A phenylalanine on a helix of UPF0178 protein TP_0845, from Treponema, lay at the centre of the binding site, with polar side chains toward one end and a largely nonpolar loop at the other. A 67-residue minibinder faced this surface with its second and third helices. All structures described here were modeled, and the effects on binding are estimates that no experiment has tested.

Target sequence: MTLWVDADSCPARVRVLVARAAARLGCVARFVANRPIPLVQSPHCIMVETQPVDQAADRHIIAYARAGDLVVTRDIVLAKAIVDARISVINDRGDVYTEENIRERLSVRNFMYDLRGQGLAPETTSPFGRRDAARFADSLDRETAKLLRLARRREAKTGEEQCDWPSAQGKSQTGRR

Starting binder: MSVVEIMQEHLRRKGRIHFAEQVGESAEMFRRNGLSEREVERRLAALILDVYPEYEAYYRRKMRERQ

Folding the sequences together gives this model.
């Protein structure tokens, strides 16, 4: 499982939360941007700097993310492409995008975009706060736990023919009382 | 029962709970901006039918029944 972060779109706090999750889970987080981004020094965190061209980060994530990975992005157009590839994706507010909901989310985004251009929708951007961080962290934990459970089930299925004898690790408690 | 409430209830019955909430929130925003109920209804119908064009016949029928 790789955690992919569209670092051009996501708040710094989201990058910190993903870095912490990667360390806890023992997996790699790849932060993709078309500019240098400050990252904590960690073997679990890799900065991927793309060409400084529009959509270069999006194209990189689409090209390299695989089933079983998680993508974090604020960009609903990128999220649509990731959902269409059957890859898990959440935004910086902890919203989970699925095949079932992505058309609705894109339609609402386009609707609101047009209304702002007409002066009918206020700028509604509340600052990214503690409640947003908590919601994101909760969604990140749930989605990564789901992906790990699915990966373990696939490994159990492919390995169910592999063992001809019981595991020695199942014997009792020599010194762990 | 308002046309917006009819739309929300229909979406809930189809299992689209979050979308129904977004429709209601958008209706409140339009009303705060002074849009008439007719304009609110027109804009929200366009939003829903962009995703679910197959609901058009249902909404036309319910609007006729409401009169």
């Amino acid at each position: 499982m790789t955690l992919w972060v569209d670092a051009d779109s996501c708040p710094a706090r989201v990058r910190v939360l993903v870095a912490r999750a990667a360390a806890r889970l023992g997996c790699v987080a790849r932060f993709v941007a078309n500019r240098p981004i400050p990252l904590v020094q960690s073997p679990h965190c890799i900065m991927v700097e793309t060409q400084p061209v529009d959509q270069a980060a999006d194209r990189h994530i689409i090209a390299y993310a695989r089933a079983g990975d998680l993508v974090v992005t604020r960009d609903i157009v990128l999220a649509k492409a990731i959902v269409d590839a059957r890859i898990s994706v959440i935004n910086d507010r902890g919203d989970v995008y699925t095949e079932e909901n992505i058309r609705e989310r894109l339609s609402v985004r386009n609707f609101m975009y047009d209304l702002r251009g007409q002066g009918l929708a206020p700028e509604t951007t509340s600052p990214f706060g503690r409640r947003d961080a908590a919601r994101f962290a909760d969604s990140l934990d749930r989605e990564t736990a789901k992906l790990l459970r699915l990966a373990r089930r696939r490994e159990a299925k492919t390995g169910e023919e592999q063992c001809d004898w019981p595991s020695a690790q199942g014997k009792s408690q020599t010194g762990r009382r | 029962m308002s046309v917006v409430e009819i739309m929300q209830e229909h979406l809930r019955r189809k299992g689209r709970i979050h979308f129904a909430e977004q429709v209601g929130e958008s209706a409140e925003m339009f009303r705060r901006n002074g849009l008439s109920e007719r304009e609110v209804e027109r804009r929200l119908a366009a939003l829903i039918l962009d995703v679910y064009p197959e609901y058009e016949a249902y909404y036309r029928r319910k609007m006729r029944e409401r009169q």

The central phenylalanine was F111. Below, residues numbered 100 or higher belong to the target, and all others to the binder.

## Round 1: F30K

F30, in the binder's second helix, rested against target residues F111 and L115. Its replacement by lysine was predicted to be severely damaging. The variant could not be placed reliably on the target, probably because a charged group was a poor partner for this nonpolar patch.

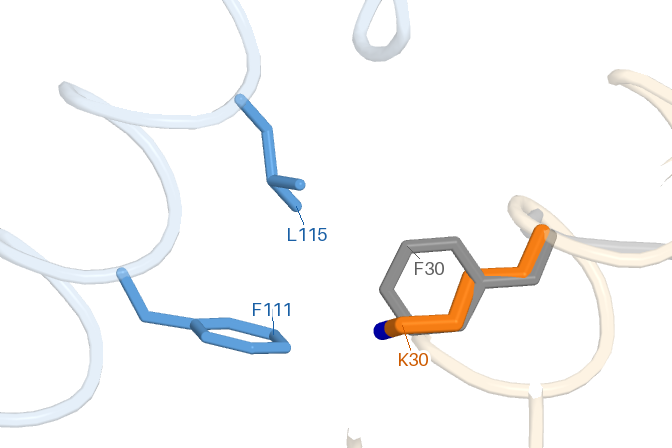
F30K is overlaid on the earlier design's pose, with the old side chain in gray, the new one in orange and target residues F111 and L115 in blue. Here and below, any dashes link polar atoms that lie close in one sampled model; a bond that most other predictions lack is treated as absent in the text.

## Round 2: R16K+L44Q

The binder's loop residue R16 formed a salt bridge with E104, while L44 in the third helix touched F111. With both substitutions, computed binding went down sharply, and no dependable binding mode emerged. Lysine kept the positive charge, making polar glutamine beside F111 the likelier cause, but the effects were not separated.

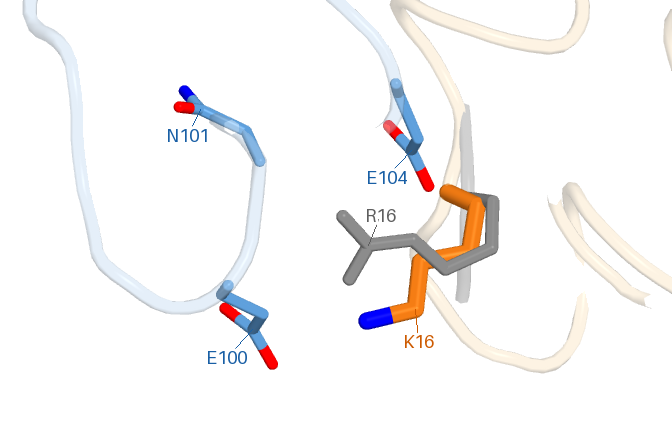
R16K is overlaid on the earlier pose near target residues E100, N101 and E104.

## Round 3: F19H

F19, in the second helix, lay against E104 and V108. Histidine here was expected to reduce affinity greatly. The complex was too uncertain to assign contacts, but a smaller, more polar ring may have covered V108 poorly.

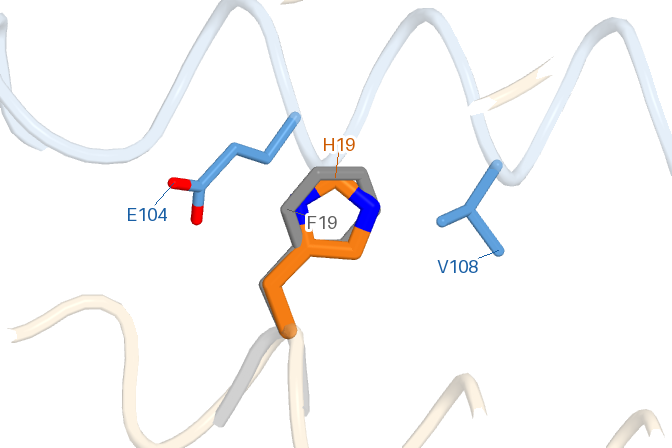
F19H is superimposed on the earlier pose beside target residues E104 and V108.

## Round 4: F19A

Alanine removed the ring that met E104 and V108 altogether. The prediction was strongly deleterious, again without a trustworthy binding geometry. Together with histidine, it suggested a need for nonpolar bulk at this position. The starting design remained the running best.

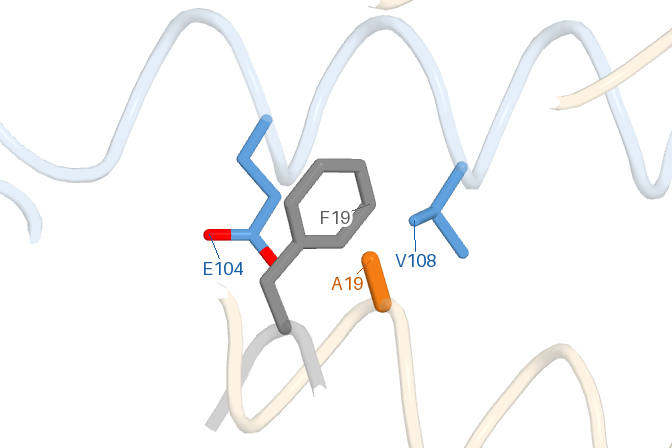
F19A is shown with target residues E104 and V108.

## Round 5: S26L

S26, in the second helix, only grazed F111 and M112. With leucine in its place, computed binding went up markedly, and the variant became the running best. L26 nestled against both residues, although M29 lost its contact with M112. A larger hydrocarbon side chain probably filled space that the small, polar serine had left open.

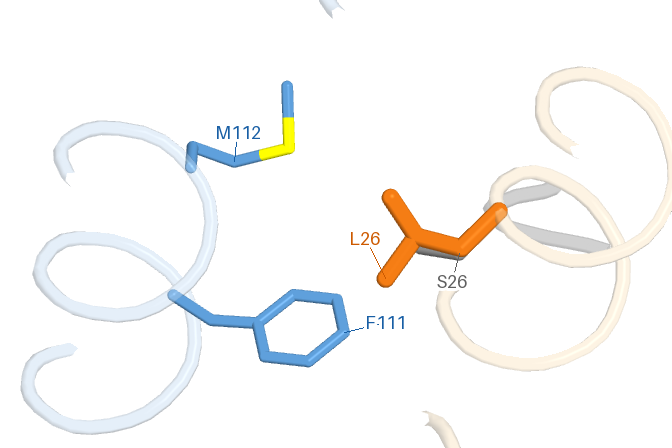
S26L is shown with target residues F111 and M112.

## Round 6: H18D+R43Q

H18 in the second helix touched R105, and R43 in the third hydrogen-bonded to Q118. Substituting both was predicted to be highly deleterious.

D18 formed a salt bridge with R105, and Q43 lay against F111. R16 also paired with E100, and M29 regained M112. However, Q22 left V108, L26 left M112, and N33 lost a hydrogen bond to the L120 backbone. The new ion pairs apparently did not repay the lost packing and hydrogen bonds, though neither substitution could be blamed alone.

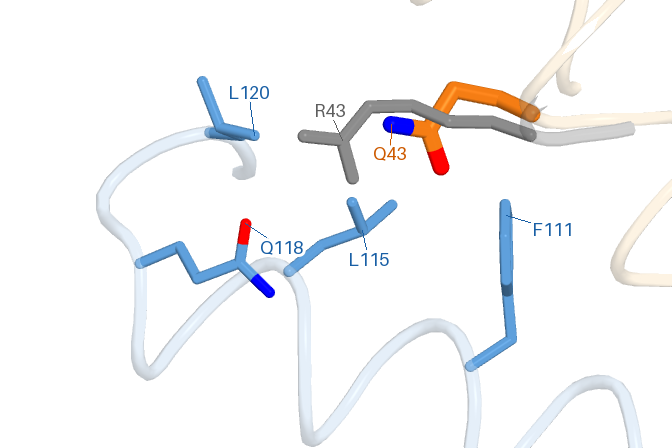
R43Q is shown among target residues F111, L115, Q118 and L120.

## Round 7: H18W+F30L

In the running best, H18 still met R105, and F30 touched F111 and L115. This pair of substitutions was expected to enhance affinity and was carried forward alongside S26L.

W18 spanned E104, R105 and V108, whereas L30 kept only L115. Elsewhere, M29 reached M112, L35 met L120, and L47 gained a backbone hydrogen bond with S107. The broad indole ring plausibly buried more surface than histidine had, but the gain could be assigned only to the pair.

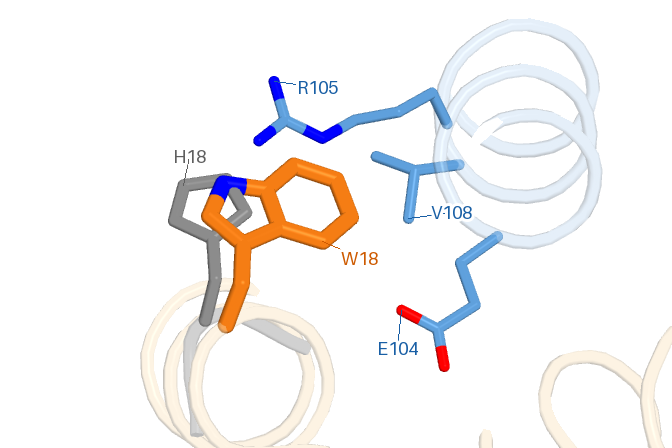
H18W is shown with target residues E104, R105 and V108.

## Round 8: L47Y

Besides its backbone hydrogen bond, L47 in the third helix fitted against S107, V108 and F111. Tyrosine sent computed binding steeply down. Y47 retained only F111, and D50 lost its hydrogen bond to S107. The long, rigid side chain probably could not fit where branched leucine had.

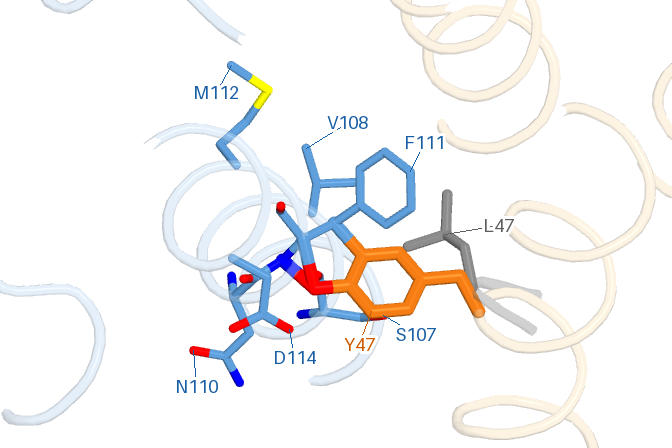
L47Y is shown with target residues including S107, V108 and F111.

## Round 9: F19K

Lysine replaced the second-helix phenylalanine that covered E104 and V108. A large reduction in affinity was expected. Although K19 made a salt bridge with E104, it no longer touched V108. Neither did Q22 or W18, and W18 also lost R105. Complementary charge seemed a poor exchange for this cluster of packing contacts.

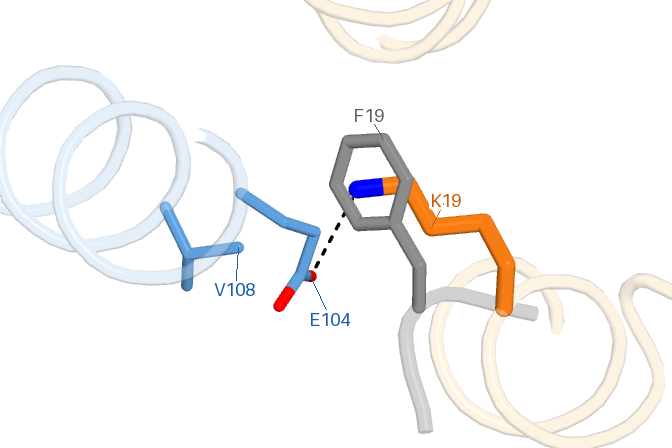
F19K is shown beside target residues E104 and V108.

## Round 10: L35Y

L35, in a binder loop, touched L120 in the target's loop. Tyrosine was predicted to be neutral and was not retained. Y35 preserved that contact, while R43 lost its hydrogen bond to Q118. This edge of the interface appeared to have room for a larger residue.

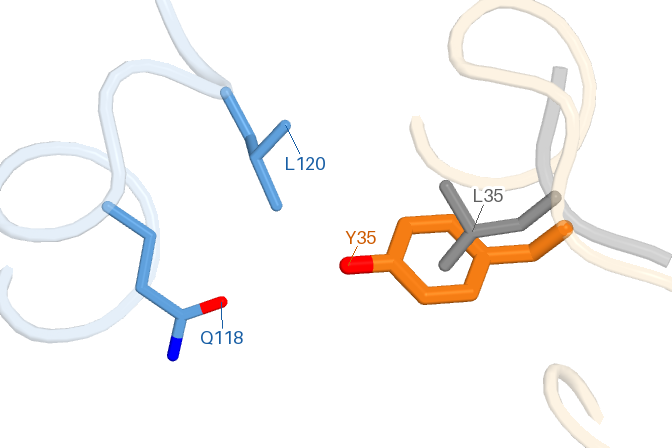
L35Y is shown with target residues Q118 and L120.

## Round 11: A20S+L26I

Within the second helix, A20 had no consistent target contact, while L26 met F111 and M112. Computed binding stayed about level after the two substitutions, and the running best was unchanged. S20 likewise found no steady partner, and I26 kept both of leucine's, though L44 lost F111. Isoleucine seemingly supplied comparable nonpolar bulk.

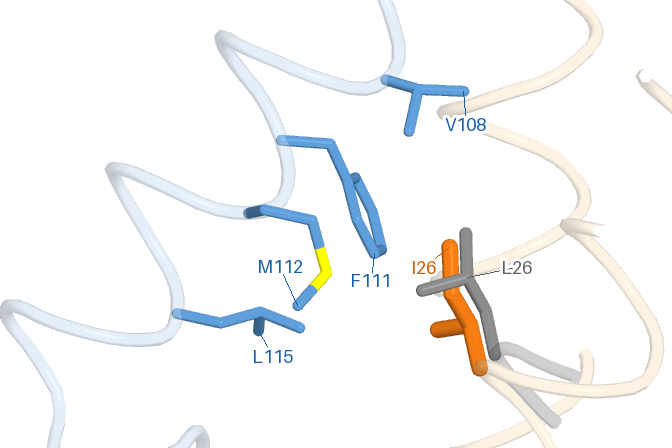
L26I is shown among target residues V108, F111, M112 and L115.

## Round 12: L35V

Valine shortened the binder loop residue that lay against L120. It was predicted to be tolerated without advantage, so leucine stayed. V35 still reached L120, suggesting, as tyrosine had, that this contact depended little on side-chain size.

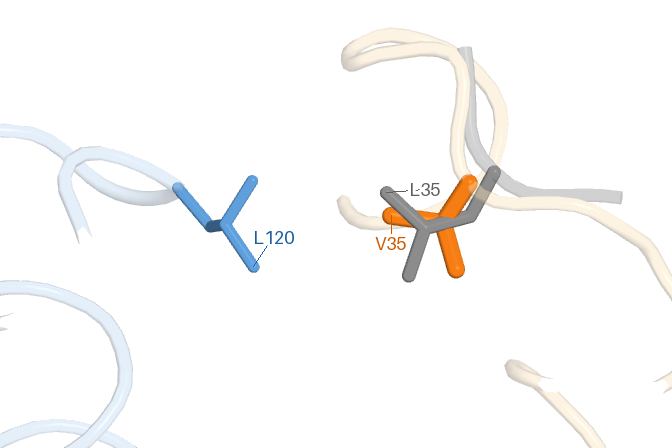
L35V is shown beside target residue L120.

## Round 13: R16H

In the running best, loop residue R16 only brushed E104. Histidine in its place was expected to reduce affinity. H16 nevertheless formed a hydrogen bond with E104, so the contacts did not explain the decline. Loss of positive charge near an acidic surface was one possibility.

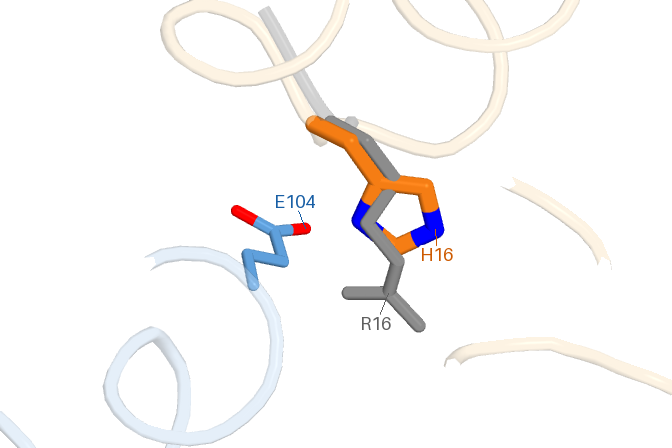
R16H is shown beside target residue E104.

## Round 14: V51H

V51, in the third helix, sat against R103 and E104. The change to histidine was predicted to be very damaging. H51 kept both partners and also touched and hydrogen-bonded to S107. Meanwhile, L47 and D50 lost their hydrogen bonds with that serine, and L47 parted from V108. The larger ring probably crowded its neighbours out of position.

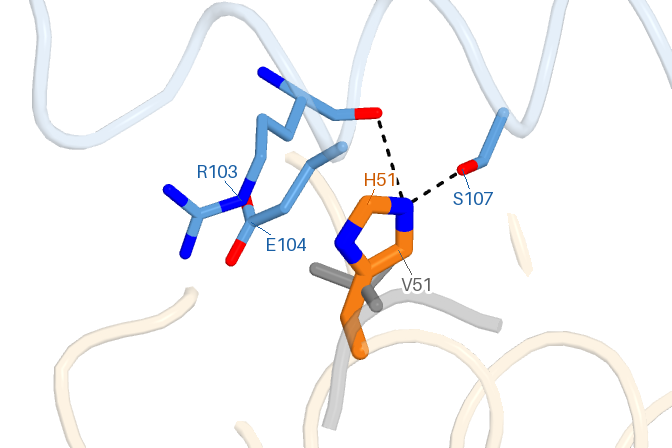
V51H is shown with target residues R103, E104 and S107.

## Round 15: F19E

Glutamate took the place of the F19 ring over E104 and V108. Computed binding dropped substantially. E19 brought its negative charge close to E104, and V108 lost contact with positions 19, 22 and 47. The L47 backbone hydrogen bond also disappeared. Repulsion likely compounded the loss of nonpolar surface common to every substitution at this position.

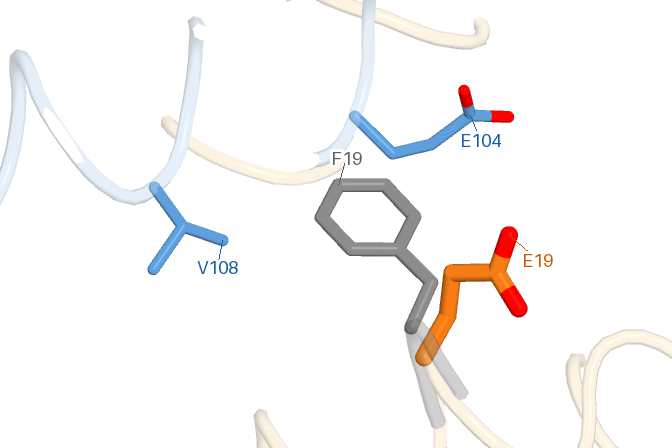
F19E is shown with target residues E104 and V108.

## The resulting design

The best design overall carried H18W+S26L+F30L. Its interface was modeled with confidence, and its predicted binding was far better than that of the starting design.

Final binder: MSVVEIMQEHLRRKGRIWFAEQVGELAEMLRRNGLSEREVERRLAALILDVYPEYEAYYRRKMRERQ

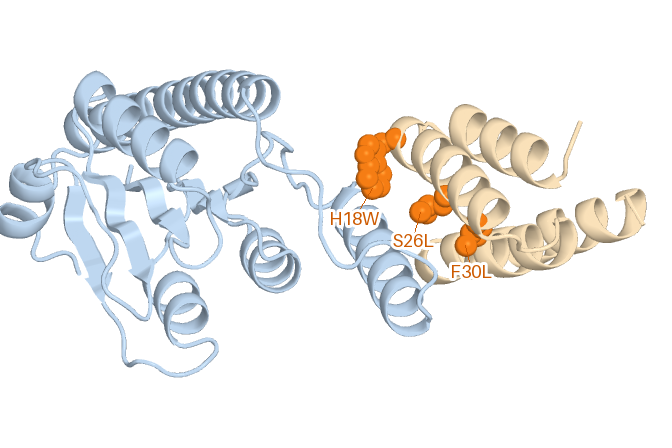
The whole final complex is shown with the target in pale blue, the binder in pale orange and side chains that differ from the start as orange spheres.

The predictions favored continuous nonpolar cover over target residues V108, F111, M112 and L115. On the binder, this meant phenylalanine at 19, leucine at 47 and leucine or a similar aliphatic residue at 26, flanked by M29 and L44. Tryptophan at 18 and leucine at 30 were favored as a pair. Toward the polar end, compact valine at 51 left room for the L47 and D50 hydrogen bonds to S107, and arginine was preferred to histidine at 16. Position 35 accepted leucine, valine or tyrosine against L120.

The predictions disfavored lysine at 30, small, polar or charged residues at 19, and the bulkier rings tried at 47 and 51. A new salt bridge or hydrogen bond did not improve computed binding in any variant that also gave up packing on V108.